Student: The target is an XRE family transcriptional regulator from Pseudomonadota.

Target sequence: MFKNGMRPVHPGEVLREDFQSEMGFSAAALARALNVSTPTVNNILLERGGVSADMALRLAICLDTTPEFWLNLQTAYELRKAEQEHGDEIAAAVHRLVA

Starting nanobody: EVQLVESGGGLVQPGGSLRLSCAASGRPLFLYSIAWYRQAPGKGRELVAGINPIRNIEYADSVKGRFTISRDNAKNTLYLQMNSLRPEDTAVYYCVAASNFPGGLPGFREESMDYWGQGTLVTVSS

Predicted complex (target, then binder):
């Protein structure tokens, strides 16, 4: 059984609750700074889409982070979601390869 | 590159309360896995509580239900509210942060913590 007890936290939550909350920018302002459409930004903020590598590079420049900050958030989200949705099933079906 | 300064330590009676503060400068705390470690006289360092960039919080079993970690992004400050203090909580408390965020998920391993404050002494004694 996987032992990660964290709830799945989408990168959009971090973008809203830490960056947008602290810096006060609108979705439209962020979209302009990122040189993408406002719907593209809204998809992330509303947790409808994830952070791609391209977007991670843009966010890193724009918000003074590393690209890895965003990709690691995305990876942690995807892993935790998979654990919640399929973890018990996977643990029951998959076994260690015999050495 | 992040700088951490602890405050709020002191002498308190068993059963008392203290709130520790860790003021950060240089970089926002929410970019880091950040934690409180403590070191009692003659003993090794141990994790007390930690919070990572996805707001996951961990507590040592010995402090669960008595201590509360929190992060105030506006003040760039980490707090540790310590209630129901016991003599065994006597230690120097350190604010610590992981220099590489990717290595901080999950967990708050000592070897990942590259930024350490100078520590604040908490003494719990009658």

Tutor: Every structure and binding effect here is a computed prediction rather than a measurement.

Student: Numbering sequentially along each chain, what does Leu105Tyr do in the binder's CDR3?

Tutor: It ranks about the same, so the starting nanobody remains the working design. Leucine only grazes the target's Asn72 and Ala76, and tyrosine finds no lasting contact, which suggests there is little packing to lose here.

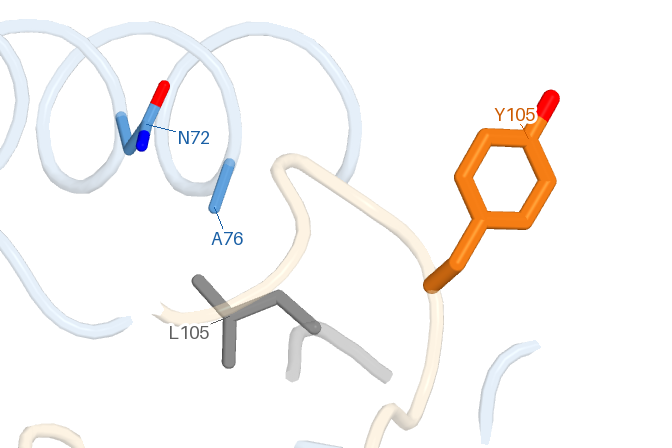
Leu105Tyr near target Asn72 and Ala76, with the old side chain gray, the new one orange and target residues blue. Here and below, any dashes link polar atoms that lie close in one sampled model; only those that persist from model to model count as bonds in the text.

Student: What about Arg55Asn, in CDR2?

Tutor: That is a predicted loss. Arg55 forms a salt bridge with Asp18 on a target helix, while the asparagine design cannot be placed reliably. A shorter, neutral side chain probably cannot replace that charge pairing.

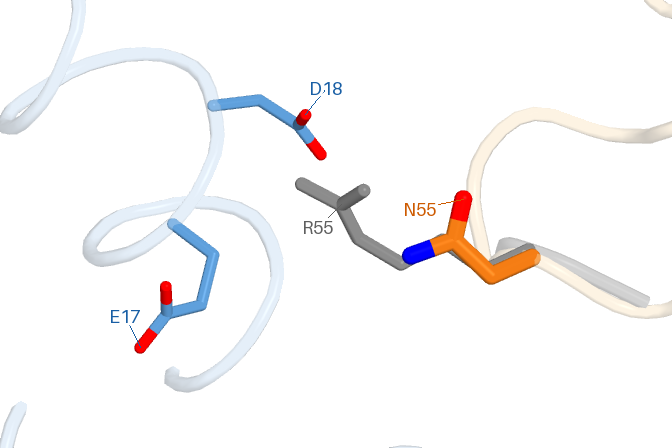
Arg55Asn laid onto the earlier design's pose, with target Glu17 and Asp18.

Student: How does Gly103Ala fare in CDR3?

Tutor: It ranks better and becomes the working design. Glycine makes no consistent contact, whereas alanine rests against the target's helical Asn72 and Thr75. Its methyl group likely fills a little space and may also steady the loop.

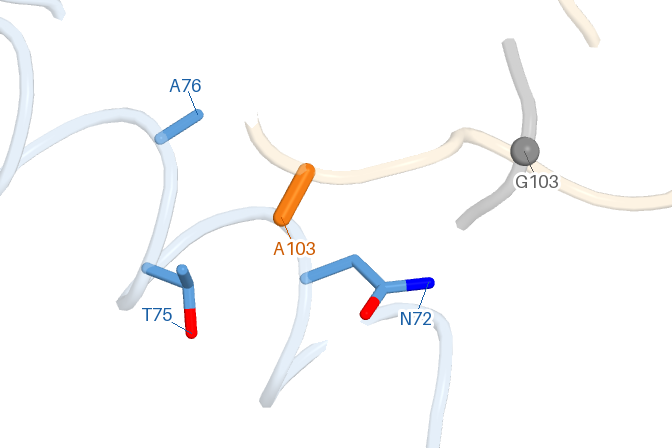
Gly103Ala with the old binder laid onto the new pose, beside target Asn72, Thr75 and Ala76.

Student: And Phe30Ser, in CDR1?

Tutor: It is predicted to destabilize the complex. The ring lies against target Asp18, Phe19 and Glu22, and serine keeps only Asp18. Binder Ile54 trades target Val9 for Ala76, while binder Arg55 gains a salt bridge to target Glu13 but nears the target's like-charged Arg7. Losing the ring's broad surface is a plausible cause.

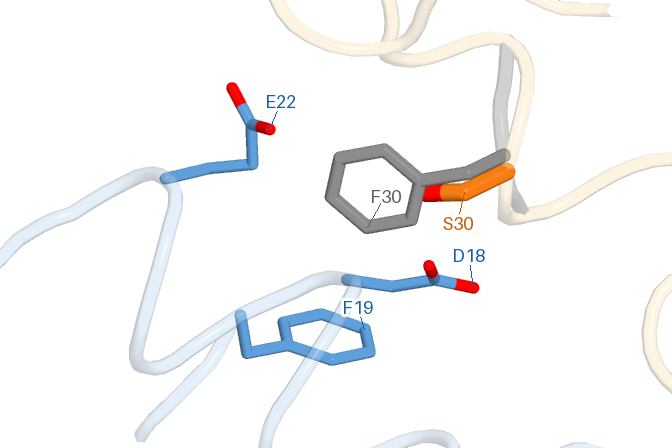
Phe30Ser with target Asp18, Phe19 and Glu22.

Student: What happens with Phe101Val, in CDR3?

Tutor: A large predicted loss follows. Phe101 nestles against Asn72, Leu73 and Ala76 on a target helix, and its backbone hydrogen bonds to that same Asn72. With valine, no dependable pose emerges. Although hydrophobic, it is presumably too small to cover this patch.

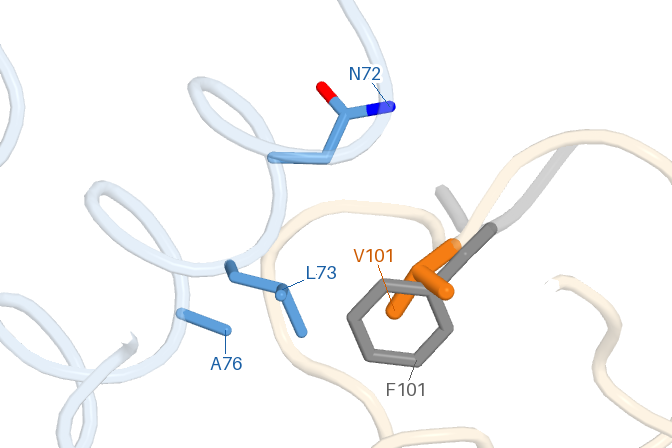
Phe101Val with target Asn72, Leu73 and Ala76.

Student: How about Asn56Asp, in CDR2?

Tutor: This edit is predicted to stabilize the complex, and it joins Gly103Ala in the working design. Aspartate keeps asparagine's contact with target Met6 and adds a salt bridge to target Arg80. The two side chains have nearly the same shape, so the new charge is the likely benefit.

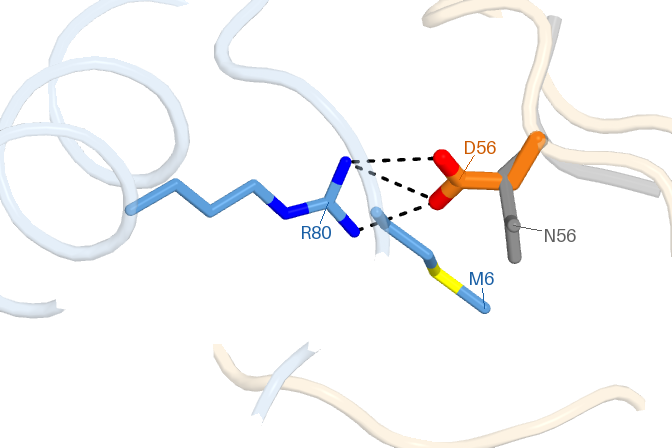
Asn56Asp with target Met6 and Arg80.

Student: What does Leu105Glu do in CDR3?

Tutor: It brings a predicted gain and is carried forward too. Neither leucine nor glutamate holds a steady contact with the target in this comparison, so the contacts leave the gain unexplained.

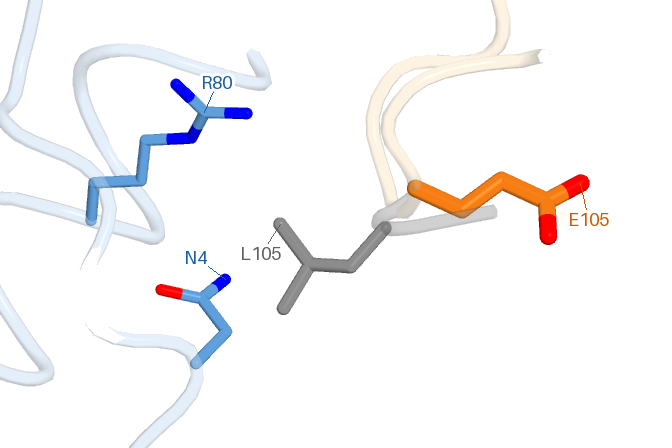
Leu105Glu with target Asn4 and Arg80.

Student: How does Arg55Asn fare on this working design?

Tutor: It ranks far worse. Arginine's salt bridge to target Asp18 disappears, and asparagine makes no lasting contact. In the binder's framework, Arg71 also loses its bridge to target Asp18, and Asn73 comes away from target Glu22. Arg55 may therefore help hold neighboring contacts in place.

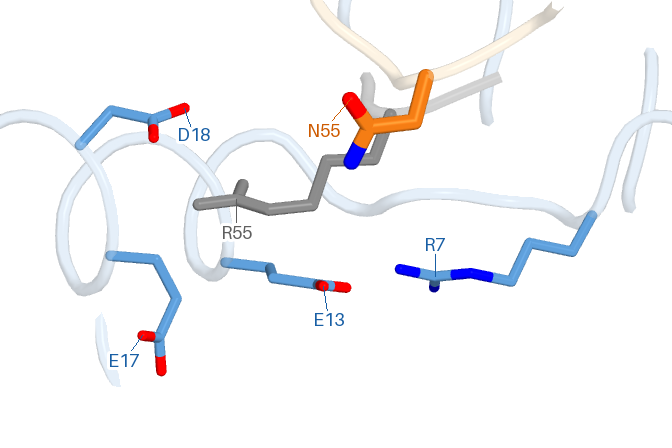
Arg55Asn with target Arg7, Glu13, Glu17 and Asp18.

Student: And Phe101Ile, in CDR3?

Tutor: The design ranks worse. Isoleucine merely brushes target Asn72, giving up the backbone hydrogen bond and the packing against target Leu73 and Ala76. Taken with valine, this suggests that a branched aliphatic side chain is a poor substitute for the long, flat ring.

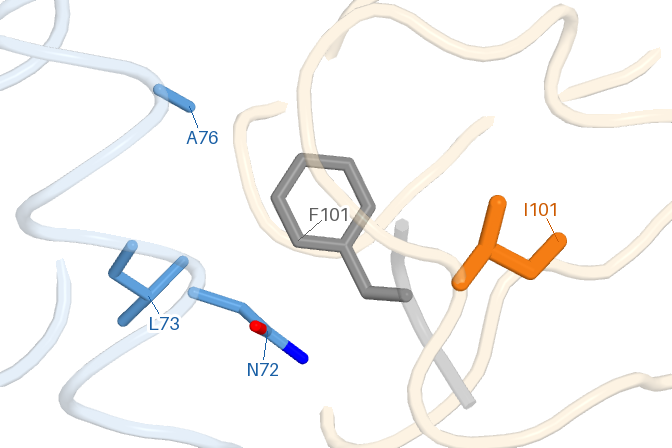
Phe101Ile with target Asn72, Leu73 and Ala76.

Student: What comes of Leu31Ser, in CDR1?

Tutor: It is predicted to destabilize the complex greatly. Leu31 sits against the target's Phe19 and Phe69, and the serine design has no trustworthy placement. A small polar group would be expected to cover those hydrophobic rings poorly.

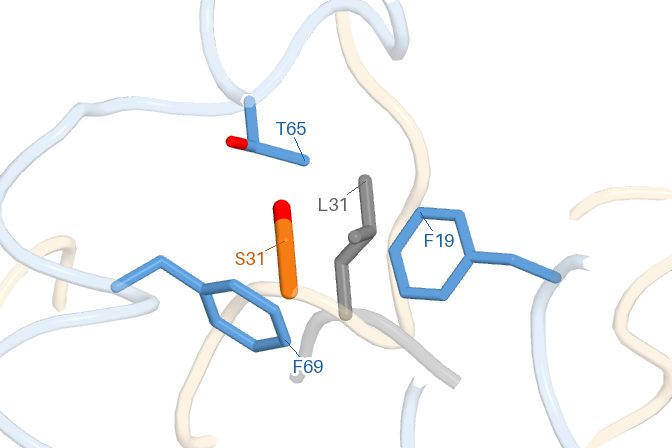
Leu31Ser with target Phe19, Thr65 and Phe69.

Student: What does Phe30Ser do on the current working design?

Tutor: Again there is a predicted loss. Phenylalanine touches target Asp18 and Phe19, but serine reaches only Asp18, and binder Ile54 leaves target Val9. Binder Arg55 picks up salt bridges to target Glu13 and Glu17, which apparently do not make up for the lost hydrophobic packing.

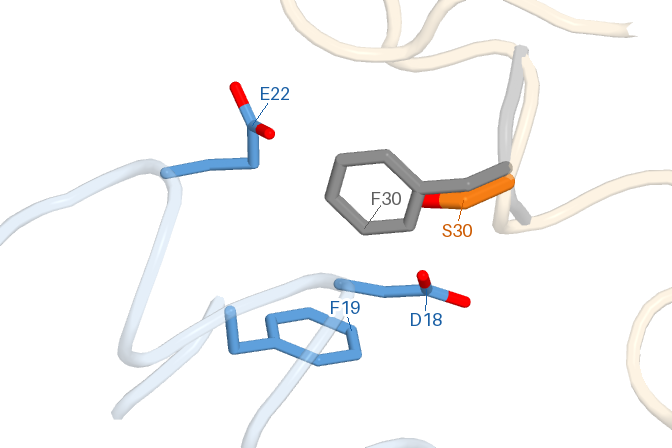
Phe30Ser beside target Asp18, Phe19 and Glu22.

Student: How about Arg55Glu, in CDR2?

Tutor: The predicted loss is large. Arginine pairs with target Asp18, whereas the glutamate design has no convincing pose. Reversing the charge removes the attraction and probably adds repulsion. Together with the asparagine designs, this points to a preference for positive charge here.

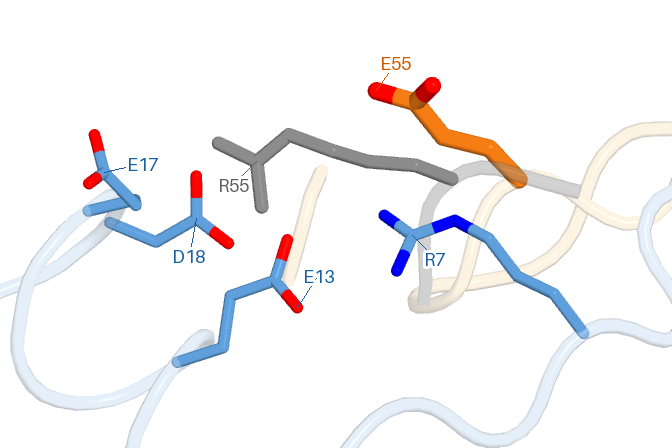
Arg55Glu with target Arg7, Glu13, Glu17 and Asp18.

Student: And Leu31Phe, in CDR1?

Tutor: That design ranks far worse. Leucine's fit against target Phe19 and Phe69 gives way to an uncertain binding position. Hydrophobicity alone seems insufficient, perhaps because a rigid ring is too bulky for the space.

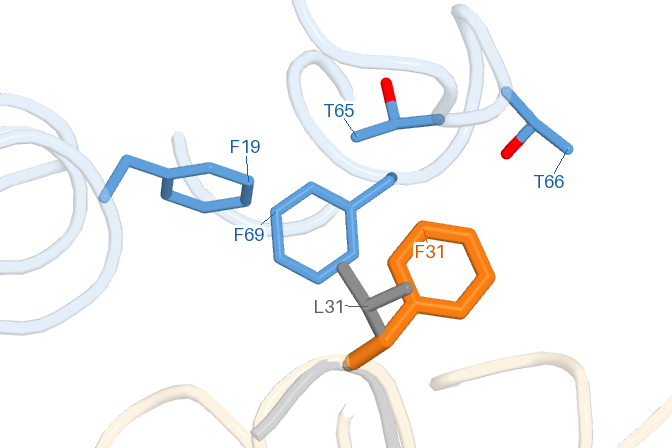
Leu31Phe with target Phe19, Thr65, Thr66 and Phe69.

Student: What happens with Pro106Thr, in CDR3?

Tutor: The ranking is essentially unchanged, so the working design keeps proline. Both residues touch target Met6. Threonine also reaches target Lys3, and binder Arg27 adds packing against target Asp64, but extra contacts need not bring a predicted gain.

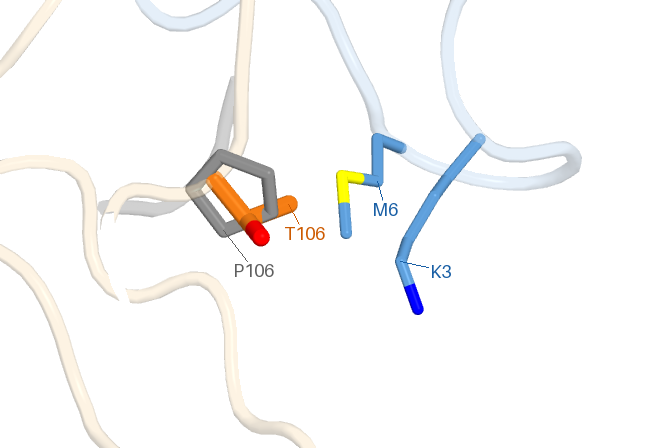
Pro106Thr with target Lys3 and Met6.

Student: How does Arg27Tyr fare in CDR1?

Tutor: It gives a large predicted loss. Arginine forms both a salt bridge with Asp64 in a target loop and a hydrogen bond to that residue's backbone. Tyrosine retains only the hydrogen bond, which suggests the charge pairing matters a great deal.

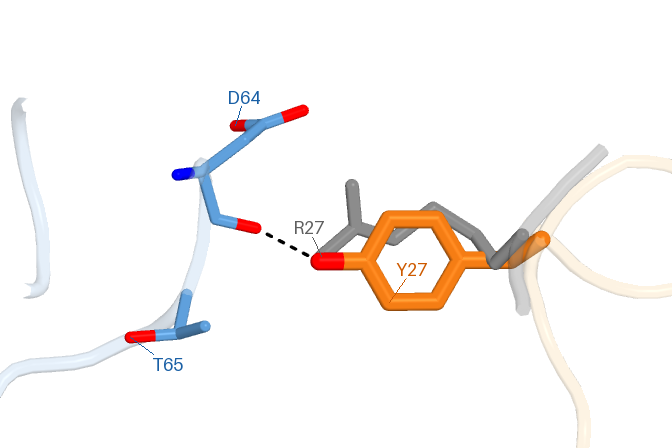
Arg27Tyr with target Asp64 and Thr65.

Student: What about Leu31Trp, in CDR1?

Tutor: It is predicted to destabilize the complex severely. Where leucine tucks against target Phe19 and Phe69, tryptophan yields no reliable pose. With serine and phenylalanine also ranking far worse, the site appears to need leucine's size and shape as well as its hydrophobicity.

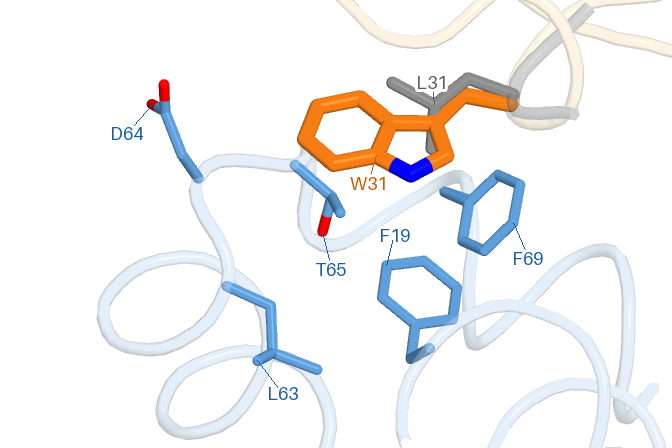
Leu31Trp with target Phe19, Leu63, Asp64, Thr65 and Phe69.

Student: Which design ranks best overall?

Tutor: The one carrying Asn56Asp + Gly103Ala + Leu105Glu. It ranks far better than the start, and its interface is predicted with moderate confidence.

Its sequence: EVQLVESGGGLVQPGGSLRLSCAASGRPLFLYSIAWYRQAPGKGRELVAGINPIRDIEYADSVKGRFTISRDNAKNTLYLQMNSLRPEDTAVYYCVAASNFPAGEPGFREESMDYWGQGTLVTVSS

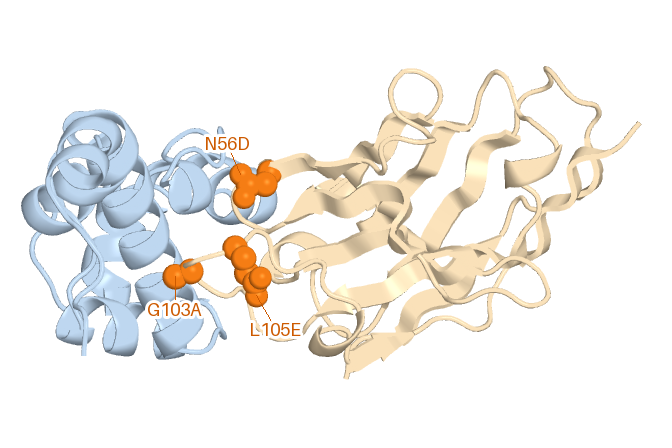
The whole final complex, with the target pale blue, the binder pale orange and the side chains that differ from the start as orange spheres.

Student: So what does this target want from a binder?

Tutor: The predictions favor well-fitted hydrophobic packing supported by matched charges. For packing, that means leucine at binder position 31 against target Phe19 and Phe69, phenylalanine at 30 against target Asp18 and Phe19, and phenylalanine at 101 along target Asn72, Leu73 and Ala76. Alanine at 103 extends the contact along that helix.

For charge, they favor binder Arg27 facing target Asp64, binder Arg55 facing target Asp18, and binder Asp56 facing target Arg80. The framework's Arg71 and Asn73 also engage target Asp18, though no edit tests them. Glutamate is preferred at binder position 105 with no contact to explain it, and 106 accepts either proline or threonine.

In the binder, the predictions argue against replacing the rings at 30 or 101 with smaller side chains, putting a small polar or bulky aromatic residue at 31, and giving up the positive charge at 27 or 55.